Engineer: What surface does this nanobody cover on its target, a phage protein from Bacillaceae?

Analyst: A helix, nearby strands and their loops, mixing aromatic and acidic side chains. All structures and binding effects here are computed predictions, not laboratory measurements.

Engineer: The target is: MNEIFTDYGIAIHEKDGRYFYTTDSGWFVSRDVTFEITKAEAEKAQLNAQEAYIILMKYERLGKYKF

The starting nanobody, numbered sequentially, is: QVQLQESGGGLVMTGGSLRLSCAVSGRTSNLGVIAWFRQAPGKEREFVSGMILDIDLTYSADSVKDRFTISRDKTKNTVYLQMNSLKPEDTAVYYCAALEGVTLRPKPGESFYDYWGQGTQVTVSS

Predicted complex (target, then binder):
Amino acid sequence: MNEIFTDYGIAIHEKDGRYFYTTDSGWFVSRDVTFEITKAEAEKAQLNAQEAYIILMKYERLGKYKF
Amino acid sequence: QVQLQESGGGLVMTGGSLRLSCAVSGRTSNLGVIAWFRQAPGKEREFVSGMILDIDLTYSADSVKDRFTISRDKTKNTVYLQMNSLKPEDTAVYYCAALEGVTLRPKPGESFYDYWGQGTQVTVSS
């Protein structure tokens, strides 16, 4: 995987046109989680921390990762 | 390092209000979260309210979320806790804490925090 972005506590990786969002796991367990996002979401997450937070909450609500 | 100094504690009647201040100094550029904790007599220290600095997101324990508000003044490097509708069970030493390292996630566990203030006493009387 190629790390294409890291800022405000997240990282984005790309492999073969697929995009992956990595962040810490949240409230009770200190570990990283990684989940696949769309290209459009990867572009939005790189704009600023607010957009990155919105995407994080979308995937948390969808249950794509757990703490 | 980072130094934290709480102020604004005191004695207040039930139903009253207080505003606590946490003055933050030193190497503050890498701080990700500022939070308030409290410790009542005979109890463990518990999370009260916190702020994720990069996005100004605030979060609070359920027991205080309708009464306490965390805010900050970036120009003074100061974080505030506005405490309204105070109850005797809010009596505690209140601590400010800081987490180094940026994050977008709430951090309610005290073990996450790298720096702690000395505490300020809040006493709510009947």

Would R105→Y, in the binder's CDR3, loosen its grip?

Analyst: Yes, the predicted grip loosens. R105 packs against target D24, G26, L56 and Y65, hydrogen-bonds to the S25 backbone and forms a salt bridge with E60. Tyrosine lacks that charge and has no reliable pose. The starting design remains the baseline.

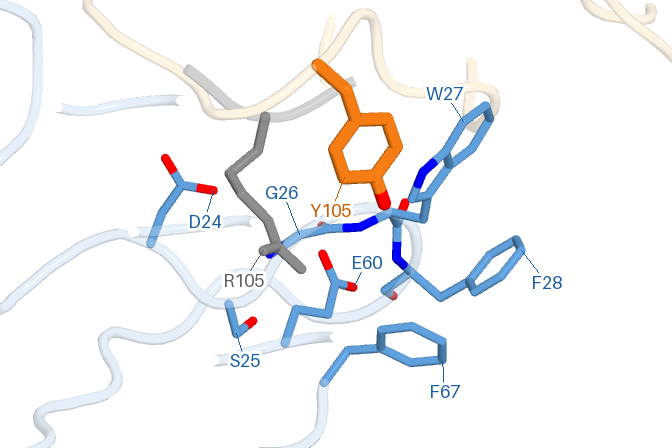
R105→Y overlaid on the earlier pose near target D24, G26 and E60, with old side chain gray, new orange and target blue. Each close-up shows one of several predicted models, with close polar atoms joined by dashes; the description keeps to bonds found in a majority of the models.

Engineer: Is R105→Y with F112→L, also in CDR3, favourable?

Analyst: No, it is predicted to be unfavourable. Binder F112 rests against target W27, so this removes both an aromatic partner and the arginine's charge. The new contacts are uncertain.

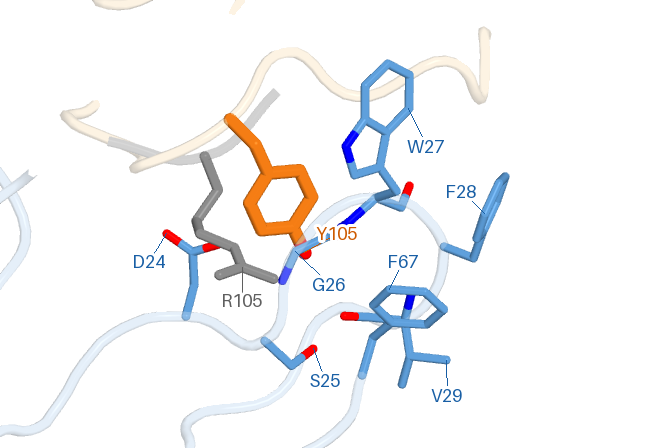
R105→Y overlaid on the earlier pose beside target D24, S25 and G26.

Engineer: Is F112→L alone an upgrade or a downgrade?

Analyst: A predicted downgrade. The smaller leucine may cover target W27 less well, though its position is unresolved.

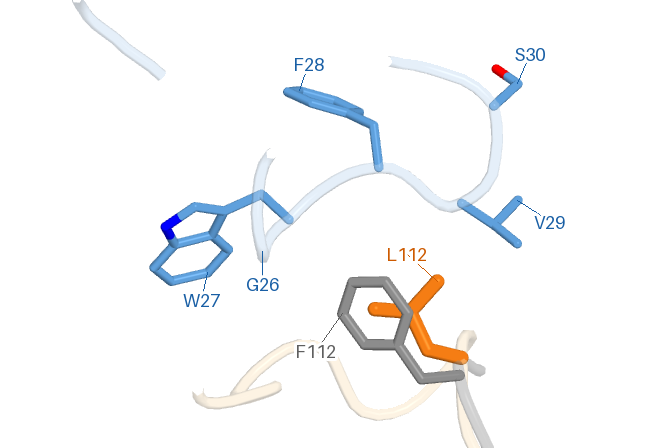
F112→L near target W27, F28 and V29.

Engineer: What is P108→R, in CDR3, likely to do to binding?

Analyst: Likely diminish it. Binder P108 has no consistent contact and arginine has no dependable placement, so contacts don't explain this.

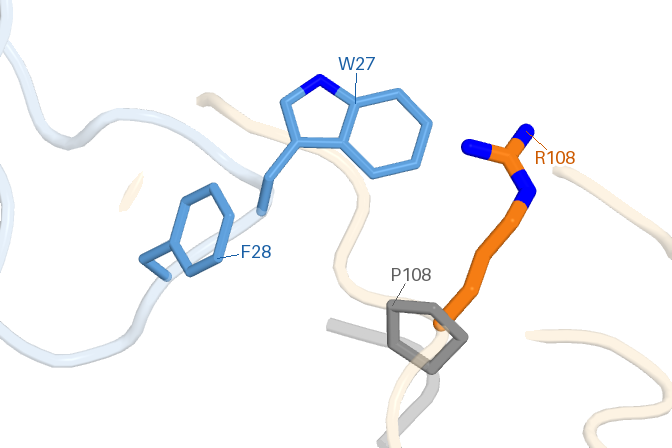
P108→R beside target W27 and F28.

Engineer: Would R105→Y with P108→R lose grip?

Analyst: Yes, in the prediction. Neither residue settles clearly, and the added arginine apparently cannot replace the one paired with target E60. The baseline stands.

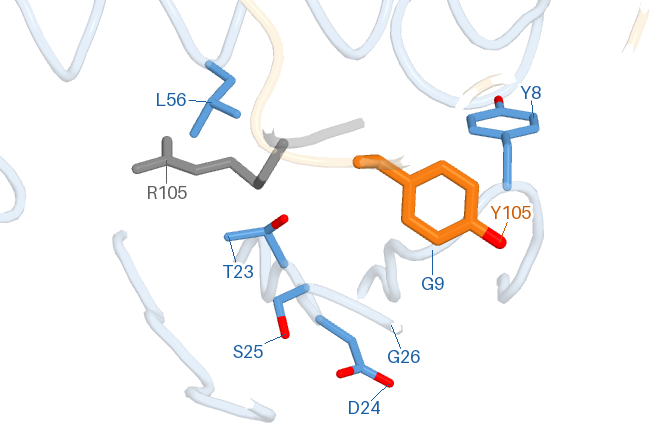
R105→Y near target D24, S25, G26 and L56.

Engineer: Is V102→P, in CDR3, favourable?

Analyst: Yes, it is predicted to be favourable and becomes the baseline. Valine touches target Y8, while proline touches both Y8 and G9. Its ring may fit that loop more closely while stiffening the binder's backbone.

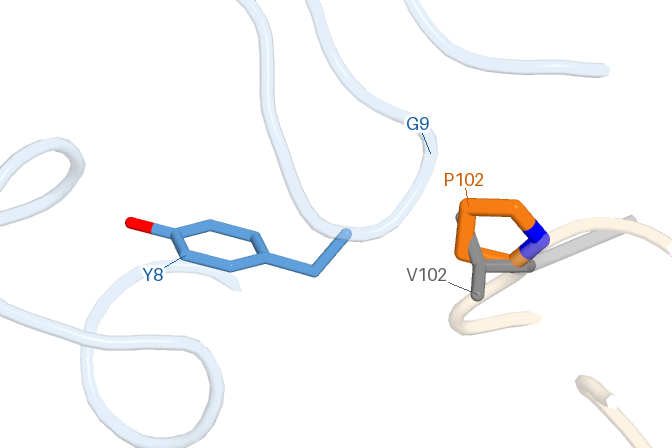
V102→P beside target Y8 and G9.

Engineer: Does R105→Q upgrade or downgrade that baseline?

Analyst: It is a large predicted downgrade. Here the arginine hydrogen-bonds to the target's D24 backbone and lies against D24, G26, L56 and F67. Glutamine, shorter and neutral, finds no clear pose, suggesting polarity alone is insufficient.

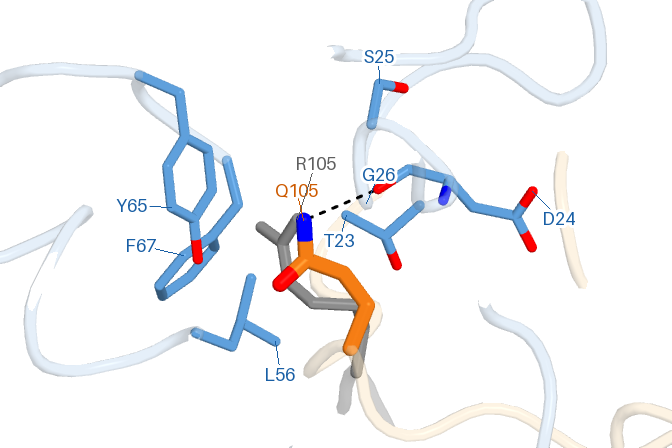
R105→Q near target D24, G26, L56 and F67.

Engineer: What should K107→E, in CDR3, do?

Analyst: Likely diminish binding sharply. Binder K107 forms a salt bridge with target D24. Glutamate would plausibly repel that acid, though its placement is uncertain.

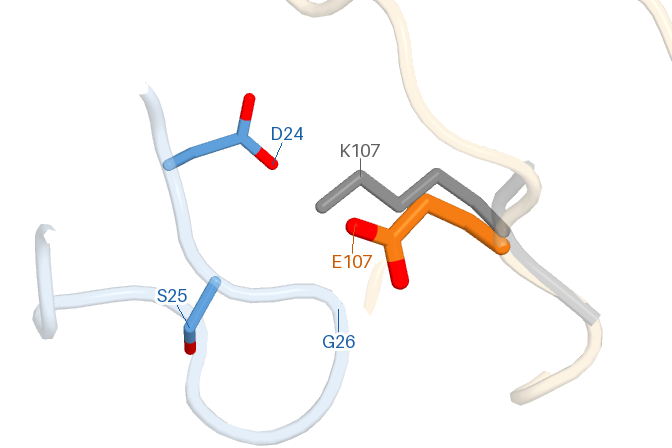
K107→E overlaid on the earlier pose near target D24, S25 and G26.

Engineer: Would I55→Q in CDR2 with L104→V in CDR3 loosen the grip?

Analyst: Yes, greatly, as modelled. Binder I55 sits on target A49, Q50 and Y53, and L104 nestles among Y8, I10, A52 and Y53. Adding polarity at one and shortening the other may weaken hydrophobic packing, but the pose is unreliable and neither mutation is isolated.

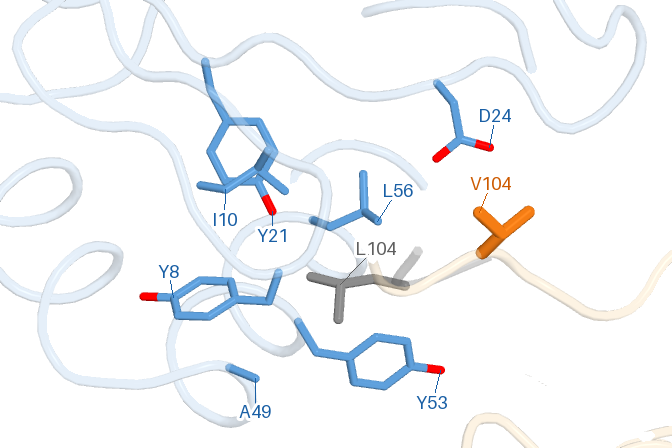
L104→V overlaid on the earlier pose near target Y8, I10 and Y53.

Engineer: Is P108→R with F112→L favourable?

Analyst: Yes, the prediction is favourable, and both join the baseline. Unlike proline, R108 lies against target W27 and F28 and makes a backbone hydrogen bond with W27. L112 reaches target F28 and V29, where this baseline's phenylalanine meets only V29. Binder K107 and G109 gain bonds to the backbones of target G26 and W27, respectively, while R105 loses its bond to D24.

Each mutation hurt the starting design alone. The difference could come from their pairing, from P102, or both.

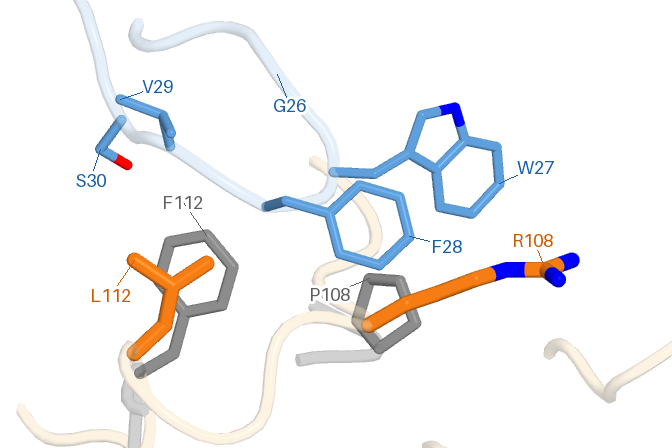
F112→L and P108→R beside target W27, F28 and V29.

Engineer: Is L104→F with R105→E an upgrade or a downgrade?

Analyst: A steep predicted downgrade. Phenylalanine may crowd the leucine's niche by target I10 and Y53, and glutamate replaces the salt bridge to target E60 with possible repulsion. Neither has a trustworthy pose, and their effects cannot be separated.

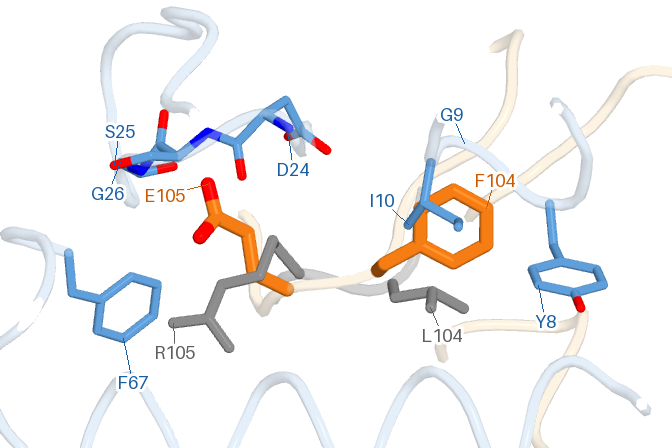
L104→F and R105→E overlaid on the earlier pose near target Y8, I10 and D24.

Engineer: What are I55→V and L112→F likely to do together?

Analyst: Likely diminish binding greatly. V55 keeps target A49 and Q50 but loses Y53 and the backbone bond to Q50. F112 adds target W27 to F28 and V29, yet binder P106 loses its W27 contact, and K107 and R108 lose bonds to the G26 and W27 backbones. The larger ring may displace the loop, though valine could also be responsible.

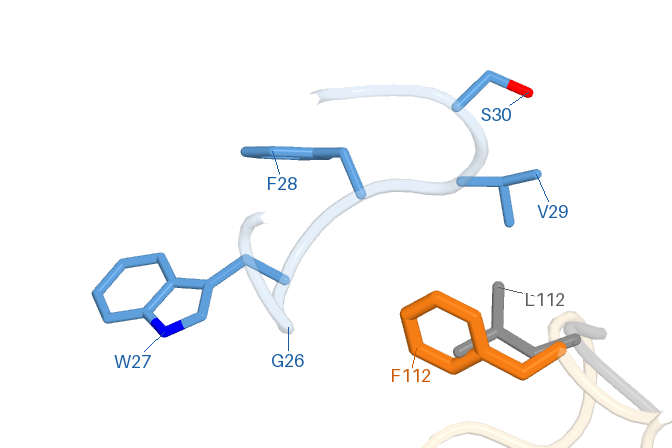
L112→F beside target W27, F28 and V29.

Engineer: Would I55→L with G109→W, in CDR3, lose grip?

Analyst: Yes, the modelled grip is far looser. Leucine changes the branching against the target helix, and tryptophan adds bulk where binder G109 bonds to the target's W27 backbone. Either could spoil the fit, but neither is placed with confidence.

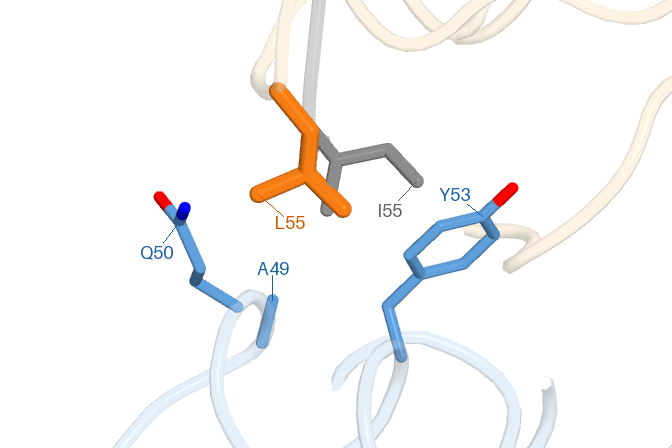
I55→L near target A49, Q50 and Y53.

Engineer: Is I55→V with G109→D favourable?

Analyst: No, it is predicted to be strongly unfavourable. Valine again loses target Y53 and the Q50 bond. D109 gives up the W27 backbone bond and only grazes target F28. Binder R105 gains contact with target G26, but K107 loses its bond to S25 and L112 leaves F28. Glycine may permit a close approach that larger residues prevent, although neither mutation is isolated.

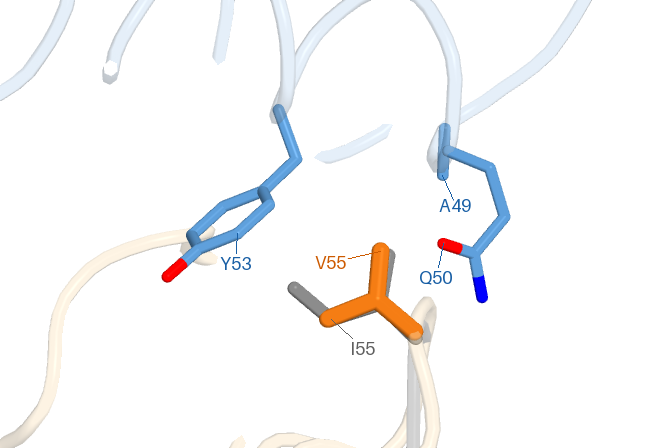
I55→V beside target A49, Q50 and Y53.

Engineer: Is L57→I in CDR2 with R108→V an upgrade or a downgrade?

Analyst: A predicted upgrade, giving a new baseline. I57 still touches target Y53. V108 retains the W27 backbone bond and packing on W27 and F28, so these contacts seem not to need a charge. Binder R105 gains a bond to the target's S25 backbone and contact with G26, and P106 bonds to the W27 backbone, while K107 loses its bonds to S25 and G26. The credit belongs to the pair.

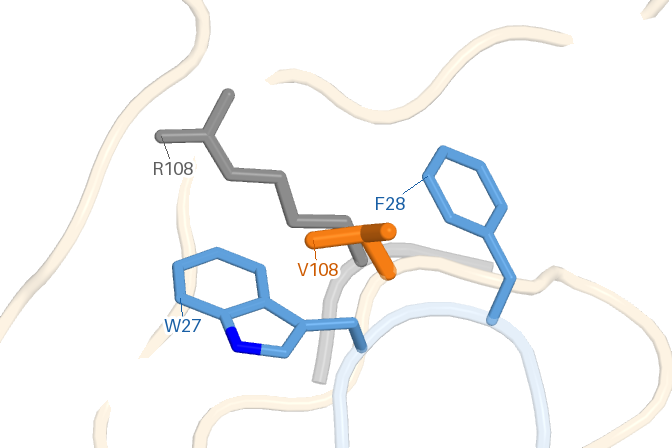
R108→V beside target W27 and F28.

Engineer: What is K107→Y likely to do?

Analyst: Likely diminish binding severely. Tyrosine keeps contact with target G26 and packs against D24, but a hydrogen bond replaces the D24 salt bridge. Binder R105 also loses target G26 and L56, and P106 loses its W27 bond. As with glutamate, the missing positive charge probably matters.

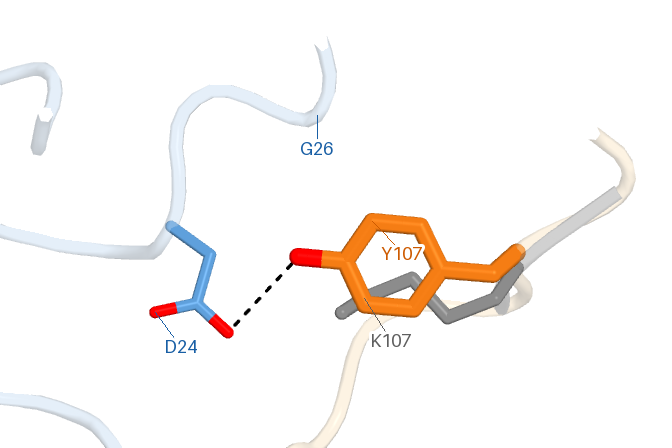
K107→Y near target D24 and G26, with the old binder overlaid on the new pose.

Engineer: Which design is best overall?

Analyst: The one carrying L57→I, V102→P, P108→V and F112→L. It is predicted to bind far better than the start, with moderate confidence in its interface.

Its sequence is: QVQLQESGGGLVMTGGSLRLSCAVSGRTSNLGVIAWFRQAPGKEREFVSGMILDIDITYSADSVKDRFTISRDKTKNTVYLQMNSLKPEDTAVYYCAALEGPTLRPKVGESLYDYWGQGTQVTVSS

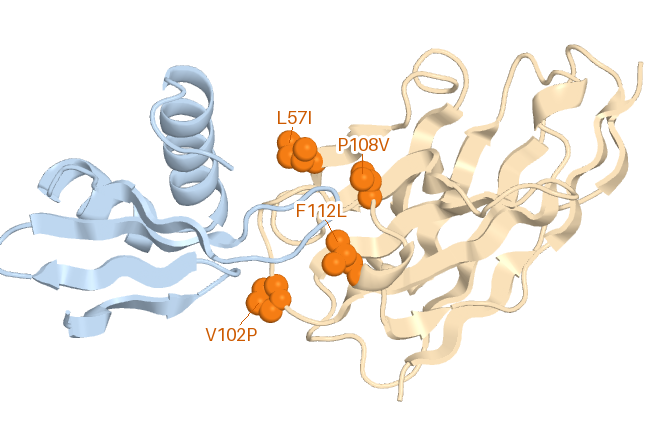
The final complex, with target pale blue, binder pale orange and side chains differing from the start as orange spheres.

Engineer: What does this target want from a binder?

Analyst: The predictions favor positive side chains facing its acids: binder R105 by target E60 and K107 by D24, where T103 adds a hydrogen bond. They favor aliphatic packing around target Y53 from binder I55, I57 and L104, and P102 against target Y8 and G9. Along the target's W27 to V29 loop, they favor backbone bonds from binder P106, V108 and G109, with L112 alongside in this combination.

They argue against removing either positive charge. Altering binder I55 or L104, or enlarging G109, also looks risky, though that evidence comes only from paired mutations.